Designing a minibinder against ornithine carbamoyltransferase

A surface that mixes hydrophobic groups with charges poses a chemical problem: a binder must cover the greasy parts without stripping water from charged groups and leaving them unpaired. This site on ornithine carbamoyltransferase from Methanobrevibacter smithii was such a surface, and the starting binder was a helical protein of 70 residues. All structures and effects on binding here were computer predictions, not measurements.

Target sequence: MSNLLSVCDIKDEVLDILELAKNFKEGKMEEKPLAGKSLAMIFQKSSTRTRVSFDVGMYQLGGQALFLSSSELQMGRGEPIPDTAKVLSRFVDGIMIRAIEHDDVVELAKYSDVPVISGLTNLEHPCQALADMLTIQEHLGKLEGKKLCFVGDGNNVCNSLLLMAPLVGMDMSVACPEGYEPNEDIVNMAKKLAEEHNKEITISSDLKVALDNVDVVYTDVWVSMGDEKEAEQRQKDFAPYQVNSNLMSLANDGAIFMHCLPAIRGQEVSGEVIDGPQSVVFDEAENRLHAQKAVLYHFLK

Starting binder: MGKYAKEFAEILEKYIDELSPSLRRRLRRFIESGSDDRRELVRLLMAFFAELKDDEEAYEEVIKAFKKAS

Computed backbone of the complex, before any changes:
Amino acid sequence: MSNLLSVCDIKDEVLDILELAKNFKEGKMEEKPLAGKSLAMIFQKSSTRTRVSFDVGMYQLGGQALFLSSSELQMGRGEPIPDTAKVLSRFVDGIMIRAIEHDDVVELAKYSDVPVISGLTNLEHPCQALADMLTIQEHLGKLEGKKLCFVGDGNNVCNSLLLMAPLVGMDMSVACPEGYEPNEDIVNMAKKLAEEHNKEITISSDLKVALDNVDVVYTDVWVSMGDEKEAEQRQKDFAPYQVNSNLMSLANDGAIFMHCLPAIRGQEVSGEVIDGPQSVVFDEAENRLHAQKAVLYHFLK
Amino acid sequence: MGKYAKEFAEILEKYIDELSPSLRRRLRRFIESGSDDRRELVRLLMAFFAELKDDEEAYEEVIKAFKKAS
């Protein structure tokens, strides 16, 4: 039994999962391959986006998704995570969990007798990275040899992209102000994977360095949930890193723009870029569904 | 009027002011055309929920309509 808690959990399977996602999107998969299967969906904090995508995904696969808040499961009232995992394992075929702390997902998976799939955590967002790679492949024709630059705050999405890029044959850079670099352990893992795959990882505060030969410009919000007290300082520190037409001109001709949404026009990205012809954010949003269906099929079939 | 226009028009107009102008135009065009294109509907709904603030009522209304129209 295997789980999806980190991109590293699927390092030998990423390309296969992307092919499944493509086949689901193109209508080439059998109908209702998860008929009779149930997925428990656990949310430590509500997320309509995650709930919709997994609920619709399971429905289209012929199975059922069960929404369970952590308060209904008594996880927020001191019930041990191992007991919750063992009880749910008796009733469902898989567990999706959106947690705040990554360690809670790891502990749940340790005691689960069914596959555990991370919806996201403060450390990583594997399903987003899969959807992003599907989108890049669709728009650029292939992943191998392409370069992605993440511009902004080295957050959970950035972390999963750092791990994913070498696995799919891409170089990656991060353009961030000093002090906002991605998690050091993630960077060290990403550099090890990059060395093994003959790829490069670059972290720089210099936009010209970071955006050199870049085919994909990716950004996210500067102020995440929990960072509200830092909001004014973050807006000042990140202001030089807004993805606008000028920044896009530093990347390759034909570069695409990506953002996992929701975006704040006028902060991390300008309206003319996100609403412009280089933006693939709507295809990126759709591909969350197809990537997550591939994940569900891979782990629950 | 197409099957998706029947189920979604009133629901989407309820939330349309929370969406970007470009998504508003695409959703309105889809509904007004009476399109039966399920793939385009799914694409628009994923974008809708990507732009919308967390809203449990919106989730339940849209998912119920999607399952009914499918």
């Amino acid at each position: 039994m295997s789980n999806l808690l980190s991109v590293c959990d699927i390092k030998d399977e990423v390309l296969d999962i992307l092919e499944l996602a493509k086949n689901f999107k193109e209508g080439k998969m059998e109908e209702k391959p998860l008929a009779g299967k149930s997925l428990a969906m656990i949310f430590q904090k509500s997320s309509t986006r995650t709930r919709v995508s997994f609920d619709v995904g399971m429905y289209q696969l012929g199975g059922q998704a069960l929404f369970l808040s952590s308060s209904e499961l008594q996880m927020g009232r001191g019930e041990p995570i191992p007991d919750t995992a063992k009880v749910l394992s008796r009733f469902v075929d898989g567990i999706m969990i959106r947690a705040i702390e990554h360690d809670d997902v790891v502990e749940l998976a340790k005691y689960s007798d069914v596959p555990v799939i991370s919806g996201l955590t403060n450390l990583e967002h594997p399903c987003q990275a899969l959807a992003d790679m599907l989108t890049i492949q669709e728009h650029l024709g292939k992943l191998e040899g392409k370069k992605l630059c993440f511009v902004g705050d080295g957050n959970n999405v950035c972390n999963s992209l750092l791990l994913m890029a070498p696995l799919v044959g891409m170089d990656m850079s991060v353009a961030c102000p000093e002090g906002y670099e991605p998690n050091e352990d993630i960077v060290n893992m990403a550099k090890k994977l990059a060395e093994e795959h003959n790829k490069e990882i670059t972290i720089s505060s210099d936009l010209k360095v970071a955006l050199d030969n870049v085919d994909v410009v990716y950004t996210d919000v500067w102020v995440s949930m929990g960072d509200e007290k830092e909001a004014e300082q973050r807006q000042k520190d990140f202001a030089p890193y807004q993805v606008n037409s000028n920044l896009m001109s530093l990347a390759n001709d034909g570069a695409i723009f990506m953002h996992c949404l929701p975006a704040i026009r006028g902060q991390e990205v300008s309206g003319e870029v996100i609403d412009g012809p280089q933006s693939v954010v709507f295809d990126e949003a759709e591909n969350r569904l197809h990537a997550q269906k591939a994940v569900l099929y891979h782990f629950l079939k | 009027m197409g099957k998706y226009a029947k189920e979604f028009a009133e629901i989407l107009e309820k939330y349309i002011d929370e969406l970007s102008p470009s998504l508003r135009r695409r959703l309105r065009r889809f509904i007004e055309s009476g399109s039966d294109d399920r793939r385009e509907l799914v694409r628009l709904l994923m974008a809708f929920f990507a732009e919308l603030k967390d809203d449990e009522e919106a989730y339940e209304e849209v998912i119920k309509a999607f399952k009914k129209a499918s």

Target residues are labelled as such below, and all others belong to the binder. Binder helix 3 ran across the site, with R43 beside target D283 and E286, M46 against target L289, and F49 on target T48 and V52. Helix 2 met target F282, while helix 4 followed the target from R51 to Y59. Each mutant was made from the best design so far and compared with it.

1. R43N/F49M was predicted to destabilize the complex and was dropped. R43 had formed salt bridges with target D283 and E286, and F49 had rested on target T48 and V52. The mutant could not be placed reliably, but losing either the positive charge or the aromatic ring may have been costly.

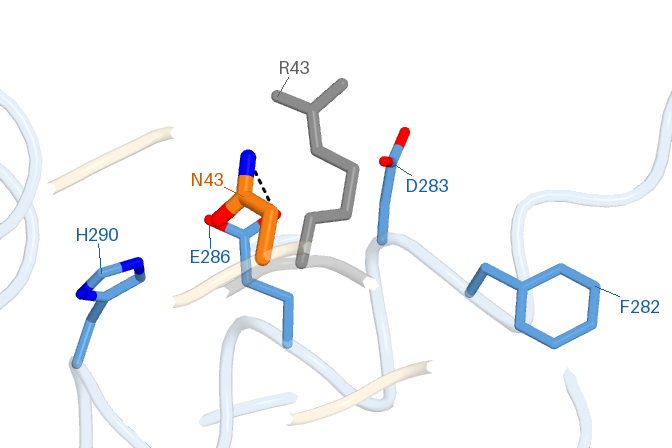
R43N is shown near target F282, D283, E286 and H290, with the old side chain gray, the new one orange and target residues blue. Each close-up shows one of several predicted models, with close polar atoms joined by dashes; the discussion ignores those that don't recur across predictions.

2. With A50T/E56K/E60D, computed binding went down, so the starting design stayed. A50 had lain against target L261, and E56 had paired with target R51, which E60 only grazed. The new contacts were uncertain, though a lysine facing that arginine could have been repelled.

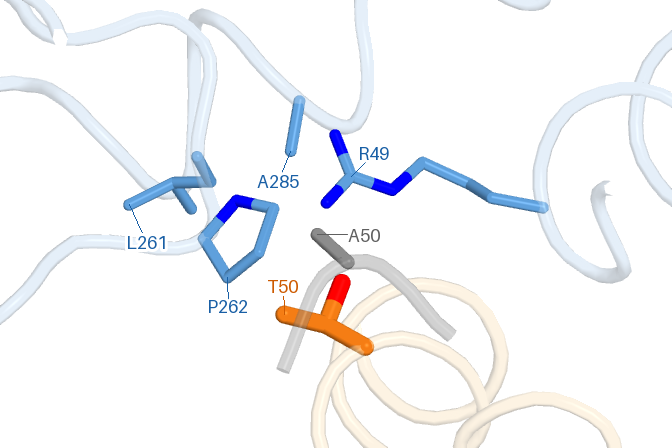
A50T is shown with target R49, L261, P262 and A285.

3. A47D/F49M was predicted to be deleterious and was set aside, with no dependable model of its complex. A47 had sat against target F282, probably a poor neighbor for a carboxylate. F49M had now appeared in two weaker mutants, but never alone, so its share was unknown.

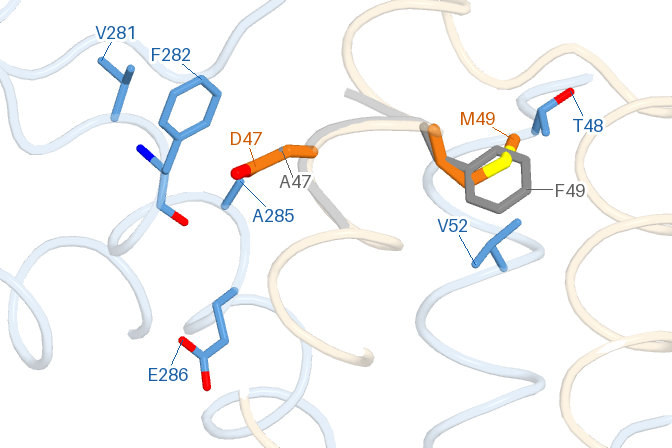
F49M and A47D are laid onto the earlier design's pose near target T48, V52, F282 and A285.

4. M46I/Y59W weakened the modelled interaction and was discarded. M46 had nestled among target S53, A285, E286 and L289, while Y59 had covered target T48, R51 and V52 and hydrogen-bonded to target R51 and D55. The mutant's position was unresolved; branched isoleucine or bulky tryptophan may have fitted poorly.

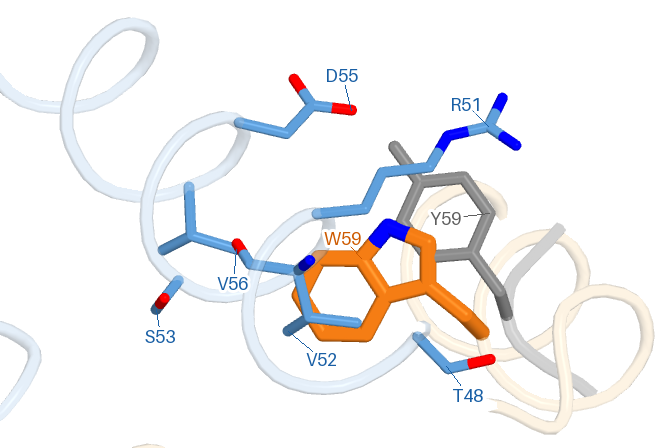
Y59W is overlaid on the earlier design's pose beside target T48, R51, V52 and D55.

5. R38K/R43K/K67Y sent computed binding sharply up and became the best design so far. K43 kept the salt bridge to target D283 and still leaned on target E286, while K38 lost a marginal contact with target Q60. Y67 replaced a salt bridge to target D55 with a hydrogen bond and, like the lysine, lay against target Y59. An aromatic ring may have suited that neighbor better, although no mutation was tested separately.

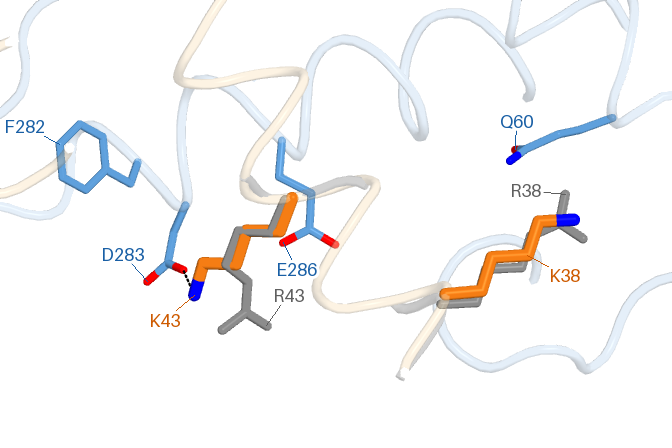
R43K and R38K are shown with target Q60, F282, D283 and E286.

6. E51N/E60D/F66M was predicted to destabilize the complex severely and was not kept. E60 had by now formed a salt bridge with target R51, whereas E51 had only skimmed the area around target P262, and F66 had brushed target V56 and Q60. Without a trustworthy new structure, these mostly light contacts did not explain so large a loss.

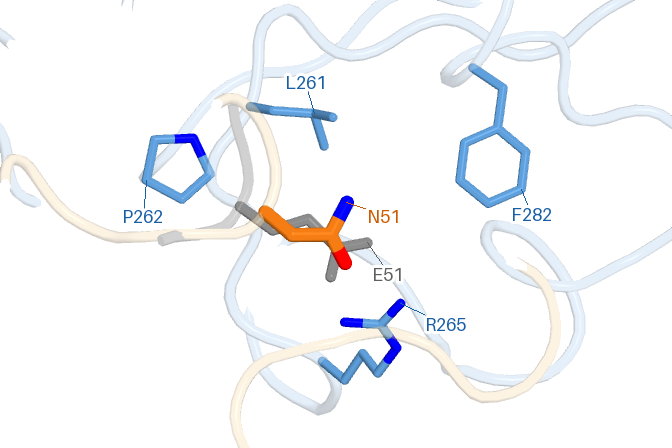
E51N is shown near target L261, P262, R265 and F282.

7. L23V/A47L made the modelled interaction much weaker and was rejected. Both new side chains still met target F282, and F66 gained contact with target Y59, but S22 lost its hydrogen bond to target D275 and I63 left target V52. The larger leucine or shorter valine may have shifted how the helices sat.

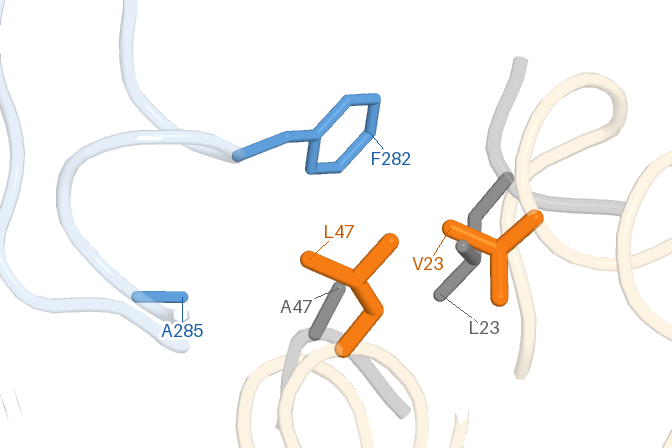
A47L and L23V are shown beside target F282 and A285.

8. Y4E/E51D was predicted to be beneficial and was carried forward. Position 4 had no lasting target contact before or after, and D51 merely grazed target P262. Elsewhere, S22 settled on target F282, L45 reached target V52, and the F49 backbone hydrogen-bonded to target R49, while binder D55 and I63 lost contacts. The benefit may therefore have been indirect.

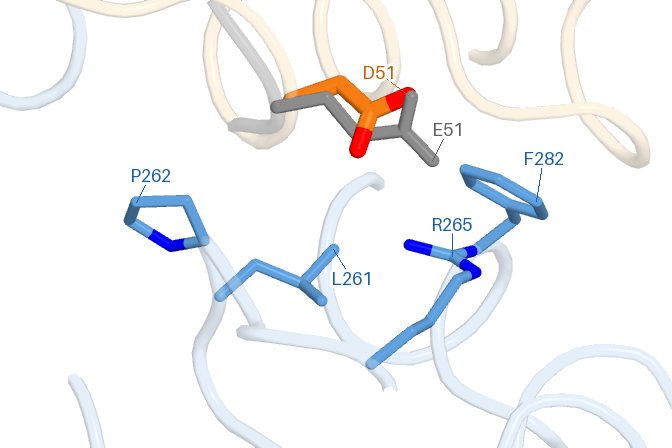
E51D is shown with target L261, P262, R265 and F282.

9. With D51E/S70T, computed binding went up, giving a new best design so far. The restored glutamate lightly touched target L261, P262 and F282, and T70 lost the serine's faint contact with target Y59. These contacts did not explain the gain, and opposite swaps at position 51 had now both accompanied improvements.

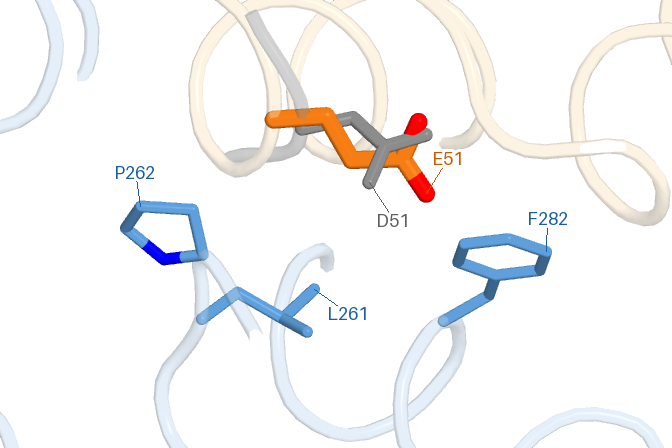
D51E is shown near target L261, P262 and F282.

10. S22H/M46R/Y59F was predicted to be strongly deleterious and was dropped. It removed the hydroxyls of S22 and Y59, which had hydrogen-bonded to target D275 and D55 respectively. It also put a charge where methionine had fitted against target S53, E286 and L289. Any of these could have mattered, and no convincing bound arrangement emerged.

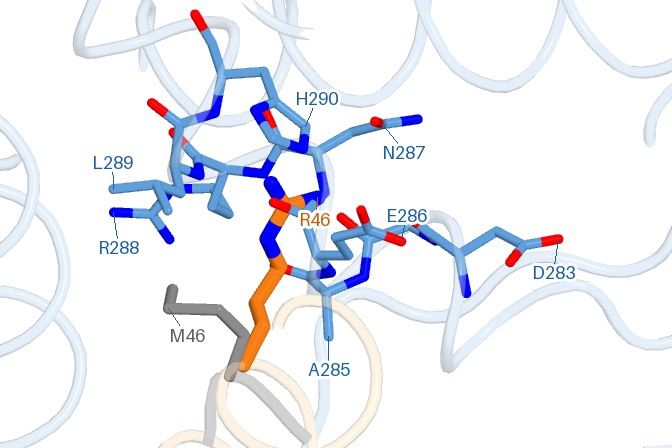
M46R is laid onto the earlier design's pose among target residues including A285, E286, R288 and L289.

11. S22W/E51L/D54N lowered computed binding and went no further. W22 and L51 both lay on target F282, but the hydrogen bond from position 22 to target D275 disappeared. N54 bonded to the backbone of target S46 and T48, whereas D54 had held both the backbone and side chain of target T48. The added hydrophobic contact apparently did not offset the polar changes.

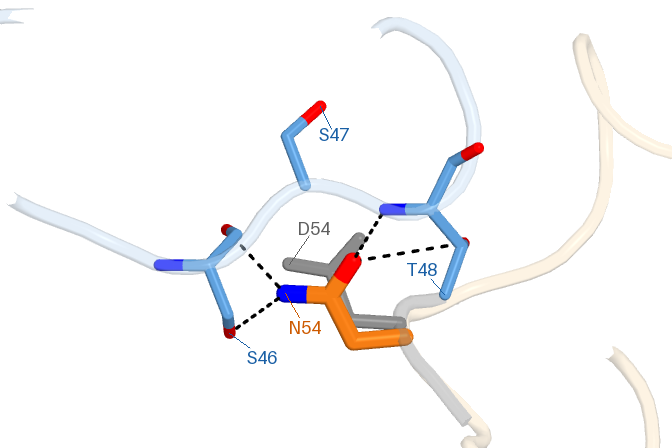
D54N is shown beside target S46, S47 and T48.

12. S22P/V42D/L52I was predicted to stabilize the complex and became the best design so far. D42 retained the valine's contact with target L289 and added a hydrogen bond to target Q60. P22 rested on target D275 and F282 without the serine's hydrogen bond, and I52, like the leucine, hardly reached target R49. L45 and M46 gained contacts with target V56 and A285 respectively, while Y67 lost a bond to the backbone of target D55. The new polar partner and broader packing may both have contributed.

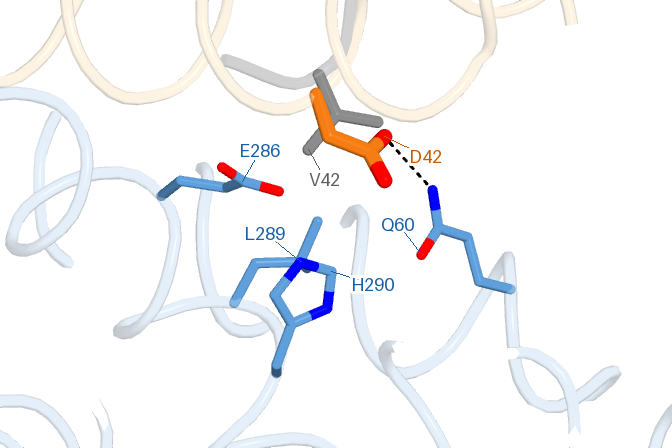
V42D is shown with target Q60, E286, L289 and H290.

13. A5T/D55S/E60Q was predicted to be neutral and was not adopted. T5 stayed off the interface, and the S55 backbone hydrogen-bonded to target T48. Q60 in the binder gave up the salt bridge to target R51, suggesting that this pair was dispensable or was offset by gains such as the restored bond from Y67 to the backbone of target D55.

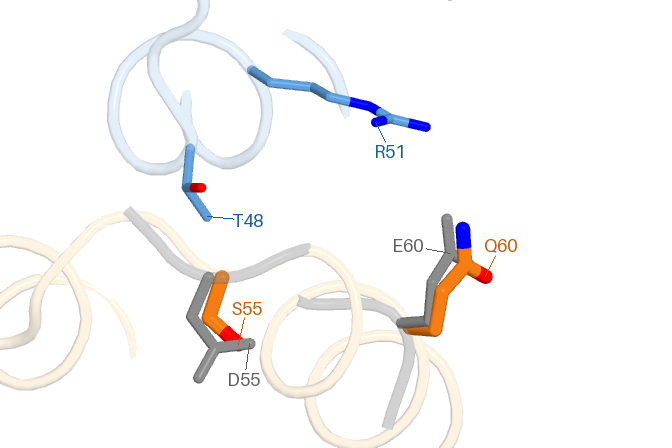
D55S and E60Q are shown near target T48 and R51.

14. L19I/R26M/A47G left computed binding about level, so the best design so far stood. Position 19 remained out of steady contact. M26 and E51 closed onto target F282 as G47 and P22 eased away, and K43 lost a salt bridge it had made with target E286. Gains and losses may have cancelled.

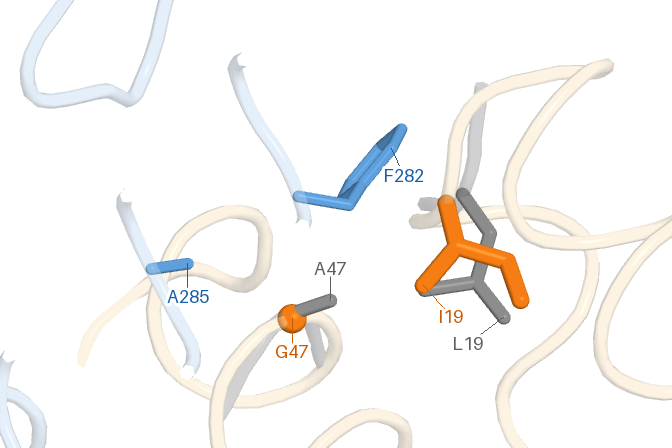
A47G and L19I are shown with target F282 and A285.

15. With A47L/I63A/Y67N, the modelled interaction got far weaker, and the mutant was discarded. L47 still met target F282, but A63 fell out of contact, and N67 only brushed target Y59, losing the tyrosine's packing and its hydrogen bond to target D55. L23, R39 and E60 also lost contacts. Crowding at position 47 and removal of the ring at 67 were both plausible causes.

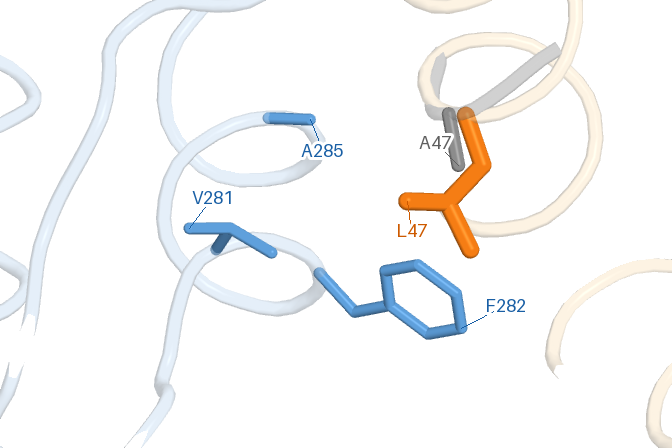
A47L is shown beside target V281, F282 and A285.

16. E32D/D37S made little difference to the modelled interaction and was not retained. Neither position engaged the target steadily before or after, which probably explained the tolerance.

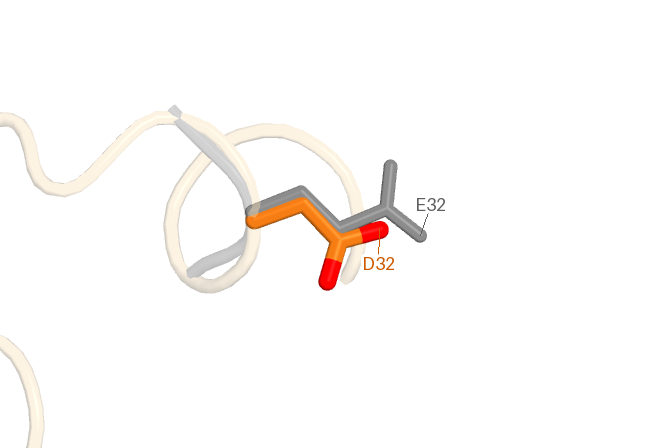
E32D is shown with no target residue near enough to draw.

17. D42N/L45M/Y59K was predicted to destabilize the complex greatly and was rejected. N42 preserved the aspartate's contacts, while M45 kept target V56 but lost target V52. K59 still lay along target T48, R51 and V52, yet it lost the hydrogen bond to target D55 and brought a positive charge close to target R51. Repulsion may have contributed, as may the loss of the K43 salt bridge to target E286.

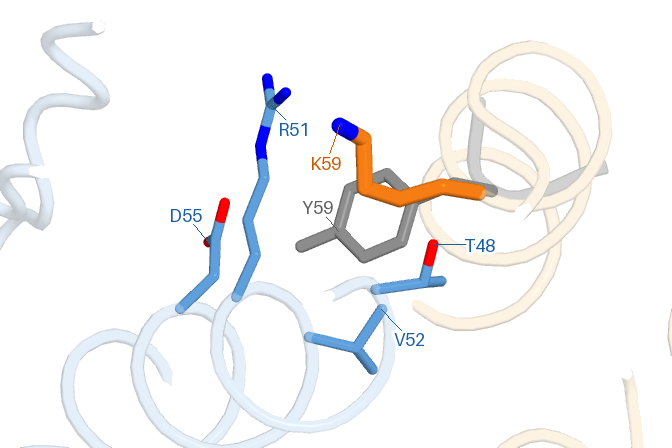
Y59K is shown with target T48, R51, V52 and D55.

The best design overall was mutant 12, with far stronger predicted binding than the start and a confidently modelled interface. It carried Y4E/S22P/R38K/V42D/R43K/L52I/K67Y/S70T.

Final binder: MGKEAKEFAEILEKYIDELSPPLRRRLRRFIESGSDDKRELDKLLMAFFAEIKDDEEAYEEVIKAFYKAT

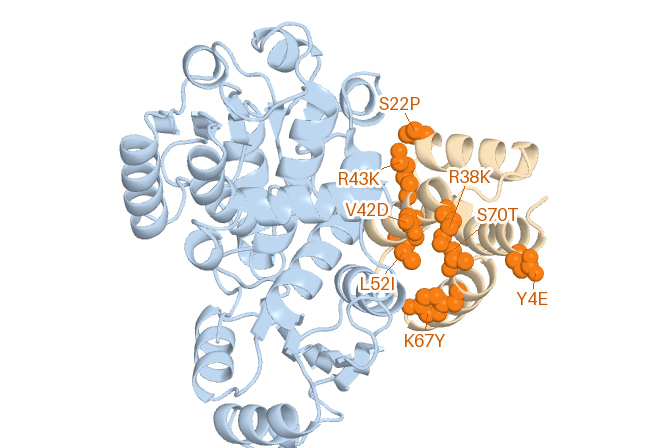
The final complex is shown with the target pale blue, the binder pale orange and side chains that differ from the start as orange spheres.

The predictions favored hydrophobic packing bordered by matched polar groups, although mutations always came together, so each preference remained an inference. On helix 3, this meant methionine at 46 against target L289, leucine at 45 and phenylalanine at 49 over target V52, a positive side chain at 43 for target D283 and E286, and a hydrogen-bonding one at 42 for target Q60. Around target F282, they favored a small residue at 47 alongside P22 and L23. In the loop, D54 held target T48, and on helix 4, tyrosines at 59 and 67 combined ring packing with hydrogen bonds to target D55.

The same predictions argued against bulk or negative charge at 47, branching or charge at 46, losing the positive charge at 43, replacing F49 or either interface tyrosine, and placing lysine beside target R51.